Engineer: How does a nanobody grip a site that mixes greasy side chains, which favor burial, with charged ones that need water or a polar partner? The target is a GIY-YIG domain-containing protein from Eubacteriales.

Target sequence: MDRARKKELLQQFKEMKPEMGVYMFKSINTNTVYLGCDKNIKATINGDRFKLNSKNHRCKKLQKDWNENKEENFEIKMVEVLPYDKDESKVDYSEDLKILLEICKDRFIEENVEEI

Starting nanobody: EVQLVESGGGLVQPGGSLRLSCAASGFPSSSYGLIHWVRRAPGKGEELVARIFEASGNTYYADSVKGRFTISADISKNTAYLQMNSLRVEDTAVYYCARHSLRGSYGYGGGLLLHWGQGTLVTVSS

Analyst: Every structure here is computed, and each outcome reflects a model's assessment of the interface rather than a measurement. Numbering is sequential along each chain, with no antibody scheme.

Engineer: True or false: Tyr32Lys in CDR1 with Ser56Asn in CDR2 strengthens binding.

Analyst: False; predicted binding gets weaker. Neither this variant nor the starting nanobody is placed reliably on the target, so contacts cannot explain it. The start remains the parent, the design that receives the next mutations.

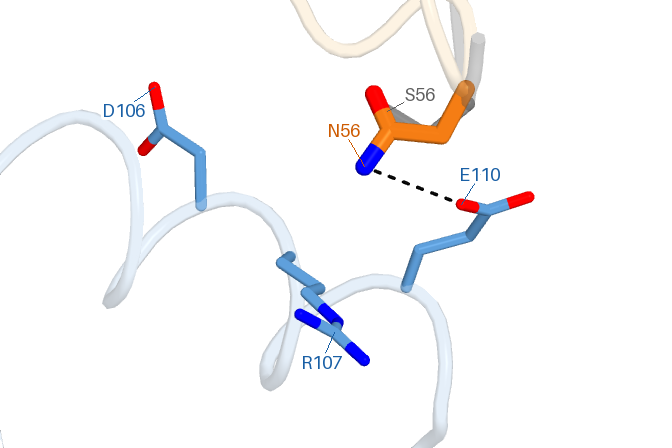
Ser56Asn near target Asp106, Arg107 and Glu110, with the old side chain gray, the new one orange and target residues blue. The close-ups each come from a single predicted structure, whose polar contacts are dashed; the discussion ignores those that don't recur across predictions.

Engineer: Is Glu54Arg with Ala55Gly in CDR2 harmful or helpful?

Analyst: Helpful, the prediction says, and this becomes the parent. A defined pose appears: both backbones hydrogen-bond to target Asp106, and Arg54 forms a salt bridge with target Glu110. Reversing the charge plausibly suits this acidic helix, though glycine may contribute too.

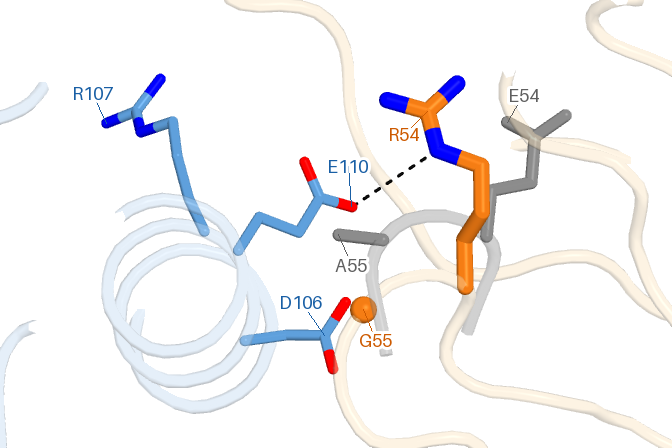
Glu54Arg and Ala55Gly beside target Asp106, Arg107 and Glu110.

Engineer: Characterise the binding outcome of His100Ser with Gly110Lys in CDR3.

Analyst: Impaired binding in the model, so the parent stays. Its His100 rests against target Ile99 and Ile103, while Gly110 grazes the target's Pro83 to Asp85 loop. The variant has no dependable pose; serine may leave those isoleucines uncovered.

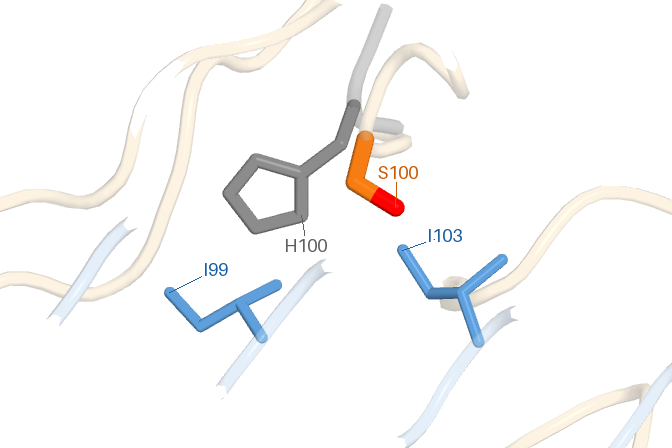
His100Ser beside target Ile99 and Ile103.

Engineer: True or false: combining Ser30Arg, Gly109Asn and Leu112Arg strengthens binding.

Analyst: False; computed binding weakens, and all are dropped. Ser30 and Gly109 make only glancing contacts, but Leu112 nestles against target Leu82, Asp96 and Ile99. A charge in that largely greasy spot could explain why the pose becomes uncertain.

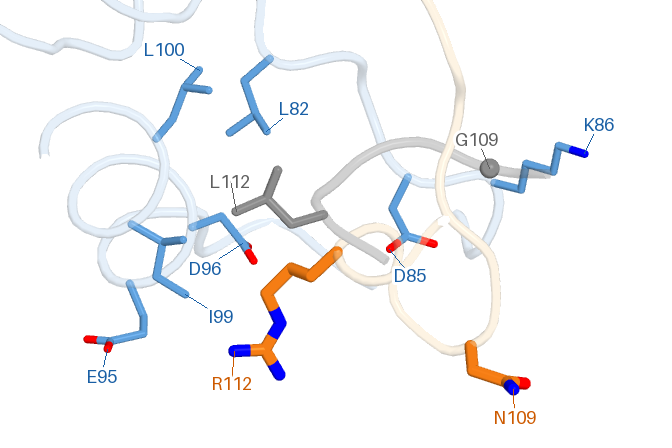
Leu112Arg and Gly109Asn near target Leu82, Asp85, Asp96 and Ile99.

Engineer: Is Arg54His with Leu102Arg harmful or helpful?

Analyst: Harmful, by prediction; the parent stands. Leu102 skims target Glu80 through Pro83, and Arg54 pairs with target Glu110. Shorter, mostly neutral histidine probably cannot replace that salt bridge, though the variant has no trustworthy pose to inspect.

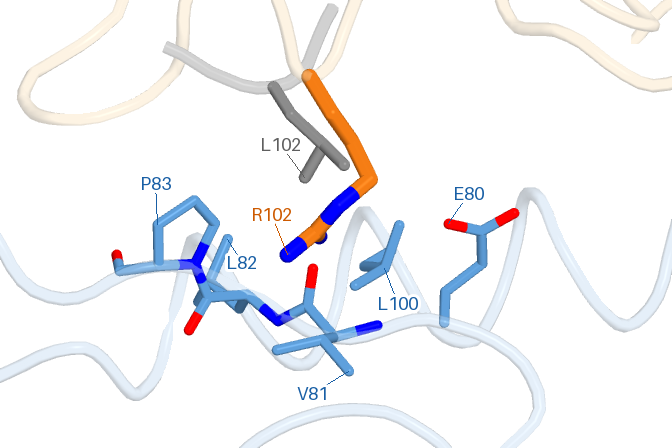
Leu102Arg near target Glu80, Val81, Leu82 and Pro83.

Engineer: Characterise the outcome of Arg103Lys with Gly111Arg.

Analyst: Impaired predicted binding, so neither is kept. Arg103 has no lasting contact, whereas Gly111 shares a backbone-to-backbone hydrogen bond with target Pro83. Placement becomes unreliable, perhaps because a side chain obstructs that close approach.

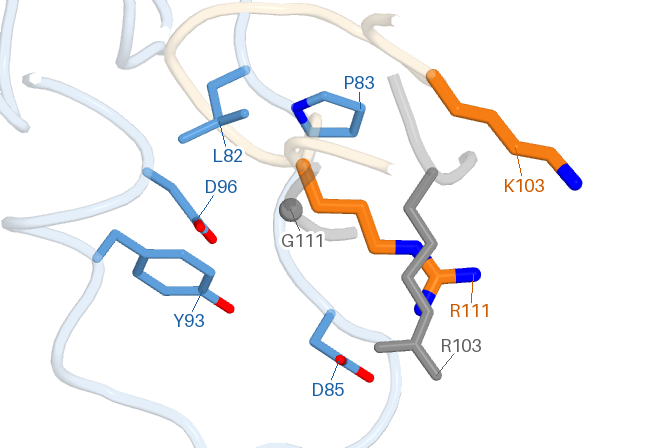
Gly111Arg and Arg103Lys near target Pro83, Tyr93 and Asp96.

Engineer: True or false: combining Gly33Ser, Arg103Gly and Gly109Pro strengthens binding.

Analyst: True, modelled binding improves, giving a new parent. Where Gly33 only brushes target Asp106, serine sits against it and hydrogen-bonds. Gly103 and Pro109 lightly touch target Pro83 and Asp85 respectively, and Leu112 gains a backbone hydrogen bond to target Asp96. Serine's hydroxyl is an attractive explanation, but its effect is not isolated.

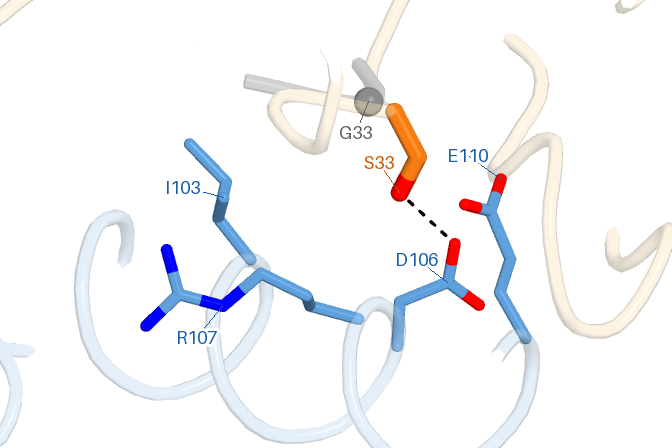
Gly33Ser near target Ile103, Asp106 and Arg107.

Engineer: Are Gly103Pro, Pro109Asp and Leu113Phe together harmful or helpful?

Analyst: Very harmful in the prediction, and all are discarded. The parent's contacts here are faint or absent, so they hardly explain the loss of a reliable pose. Proline might distort CDR3, or aspartate might repel target Asp85.

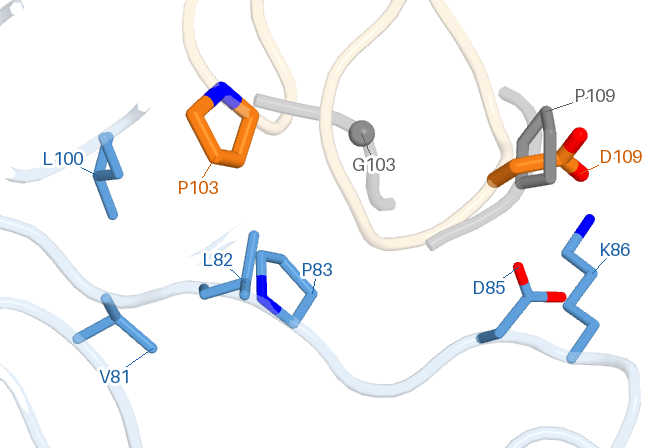
Gly103Pro and Pro109Asp near target Pro83, Asp85 and Lys86.

Engineer: Characterise the outcome of Ser30Thr with Tyr106Glu.

Analyst: Improved binding, as computed, and both carry forward. Ser30 has no consistent partner, while threonine leans on target Arg107, possibly helped by its extra methyl group. Binder position 106 makes no stable contact before or after, so its contribution is unclear.

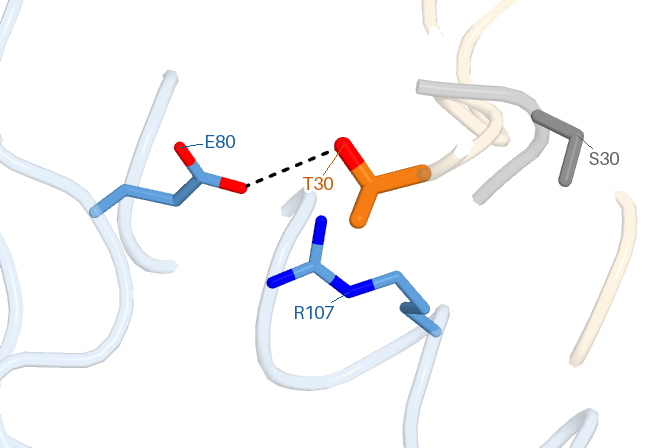
Ser30Thr with target Glu80 and Arg107.

Engineer: True or false: combining Ser33Ala, Gly55Ala and Pro109Gly strengthens binding.

Analyst: False; predicted binding gets much weaker, and the parent stays. Ala33 touches target Ile103 and Asp106 but lacks serine's hydrogen bond. Ala55 keeps its backbone bond and adds packing, while Gly109 still grazes target Asp85. Elsewhere, His100 leaves target Ile103, and Gly110 loses a backbone bond to target Asp85. Extra packing seemingly cannot repay these losses.

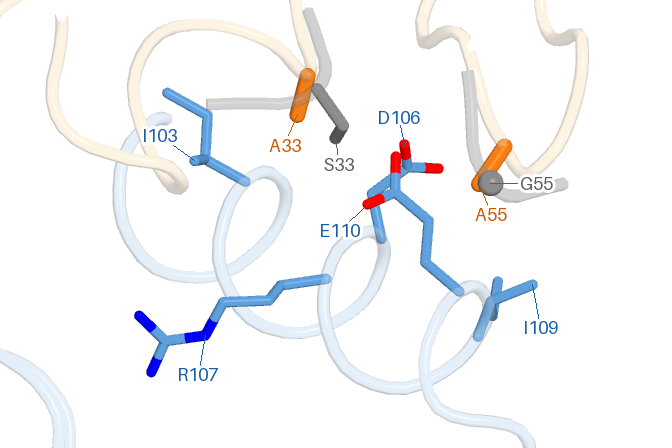
Gly55Ala and Ser33Ala near target Ile103, Asp106, Ile109 and Glu110.

Engineer: Is Ser56Arg with Leu112Val harmful or helpful?

Analyst: Strongly harmful in the model, so neither survives. Ser56 hydrogen-bonds to target Asp106 through both backbone and side chain. Arginine keeps the backbone bond and forms salt bridges with target Glu102 and Asp106. However, the shorter Val112 no longer reaches target Ile99, binder Leu34 and Phe53 leave target Ile103, and binder Leu102 leaves target Pro83. Lost nonpolar contact may outweigh the new charge pairs.

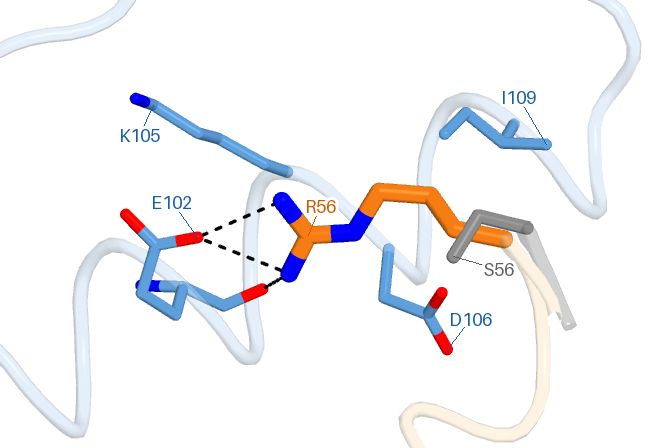
Ser56Arg near target Glu102, Lys105, Asp106 and Ile109.

Engineer: Characterise the outcome of Ser33Arg with Leu112Gly.

Analyst: Severely impaired binding is predicted; the parent remains. Arginine may be too large for serine's place against target Asp106, and glycine removes the side chain lying on target Asp96 and Ile99. No credible pose emerges to test either idea.

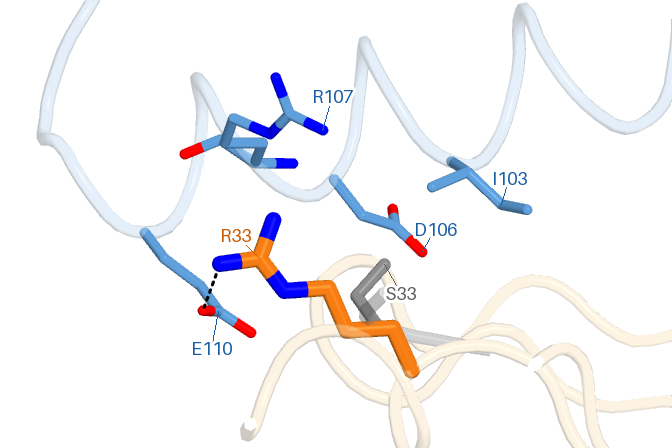
Ser33Arg near target Ile103, Asp106 and Arg107.

Engineer: True or false: Gly103Phe with Gly111Val strengthens binding.

Analyst: False; expected binding falls sharply, and both are dropped. Both glycines lie by target Pro83, with Gly111 bonded to its backbone. The pose becomes uncertain, suggesting that added bulk crowds this approach.

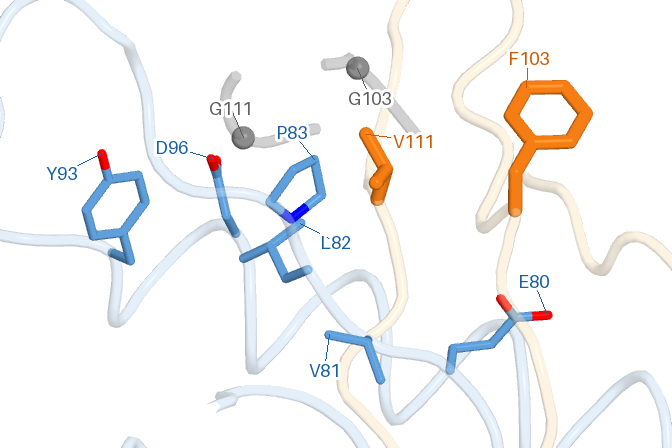
Gly111Val and Gly103Phe near target Leu82, Pro83 and Tyr93.

Engineer: Is Tyr32Met with Gly110Tyr harmful or helpful?

Analyst: Very harmful, as modelled, so the parent holds. Tyr32 covers target Ile103, but methionine finds no regular partner. Tyr110 trades glycine's backbone bond to target Asp85 for packing against that residue and Lys86. Although Gly55 gains a bond to target Glu110, binder Leu34, Ile75 and Leu102 lose packing, suggesting a wider shift in fit.

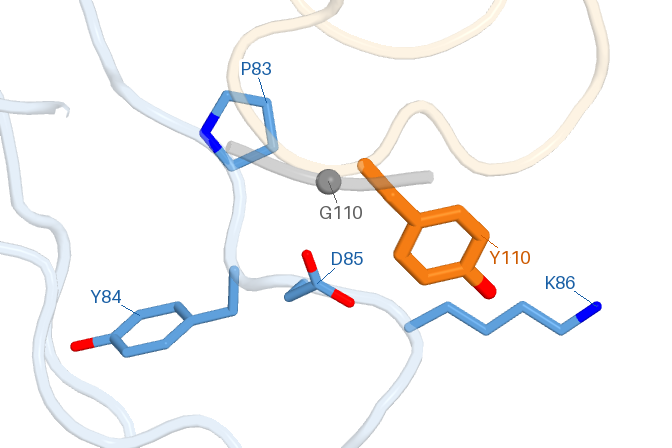
Gly110Tyr beside target Pro83, Tyr84, Asp85 and Lys86.

Engineer: Characterise the outcome of Ser56Asn with Leu112Arg.

Analyst: Greatly impaired predicted binding, with no settled pose; neither is kept. Asparagine may disturb serine's bonding to target Asp106, and arginine again replaces the leucine beside target Ile99. Either could be responsible.

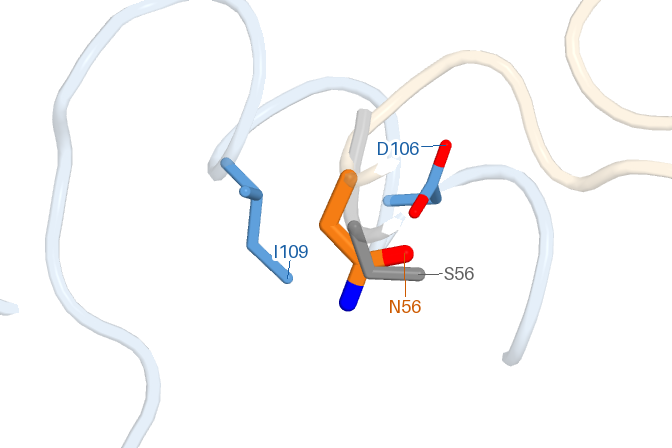
Ser56Asn beside target Asp106 and Ile109.

Engineer: True or false: His100Phe with Gly111Leu strengthens binding.

Analyst: False; computed binding is far weaker, and the parent stays. Phenylalanine could in principle suit histidine's neighbors, target Ile99 and Ile103, but leucine may block the backbone bond to target Pro83. The variant's placement is too uncertain to tell.

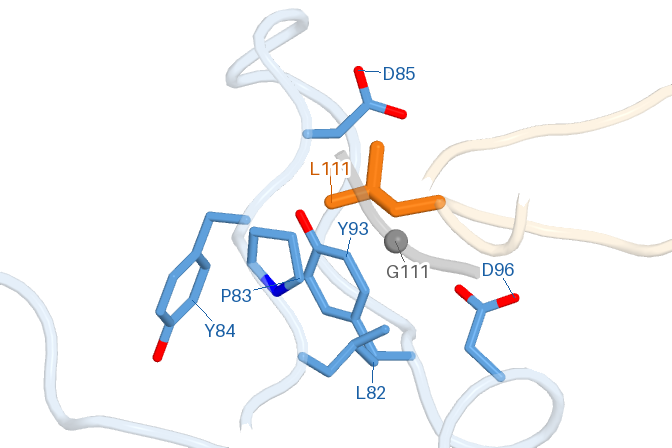
Gly111Leu near target Pro83, Tyr84, Tyr93 and Asp96.

Engineer: Is Pro28Thr with Gly104Ser harmful or helpful?

Analyst: Helpful, according to the prediction, and both are kept. Binder position 28 still lacks a persistent contact, and 104 still just brushes target Pro83. The gains lie elsewhere: Gly107 bonds backbone to backbone with target Lys86, and Tyr108 rests against that lysine. An indirect change in loop shape is plausible.

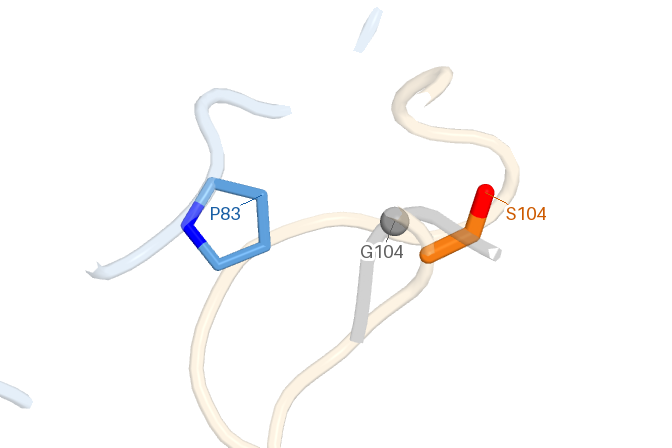
Gly104Ser beside target Pro83.

Engineer: Which design is best overall?

Analyst: That last variant, with a confidently modelled interface and far better predicted binding than the start. It carries Pro28Thr, Ser30Thr, Gly33Ser, Glu54Arg, Ala55Gly, Arg103Gly, Gly104Ser, Tyr106Glu and Gly109Pro.

Final sequence: EVQLVESGGGLVQPGGSLRLSCAASGFTSTSYSLIHWVRRAPGKGEELVARIFRGSGNTYYADSVKGRFTISADISKNTAYLQMNSLRVEDTAVYYCARHSLGSSEGYPGGLLLHWGQGTLVTVSS

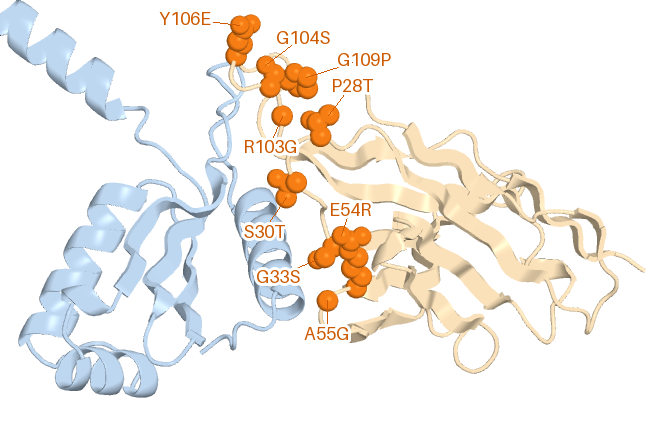
The final complex, with the target pale blue, the binder pale orange and side chains that differ from the start as orange spheres.

Engineer: What does this target want from a binder?

Analyst: The predictions favor small hydrogen-bonding residues around target Asp106, namely binder Ser33, Gly55 and Ser56, with Phe53 alongside and a positive Arg54 facing target Glu110. They favor rings and leucines over the nonpolar patch: binder Tyr32, Leu34 and His100 on target Ile103, and binder Leu102 and Leu112 around target Leu82. Along the target's Pro83 to Lys86 loop, they favor backbone bonds from binder Gly107, Gly110 and Gly111, with Tyr108 packing beside them.

They disfavor variants that add bulk at binder 110 or 111, shorten or charge Leu112, or replace Ser33 or Ser56, even when new contacts appear. Because every variant combines mutations, each single-position preference remains an inference.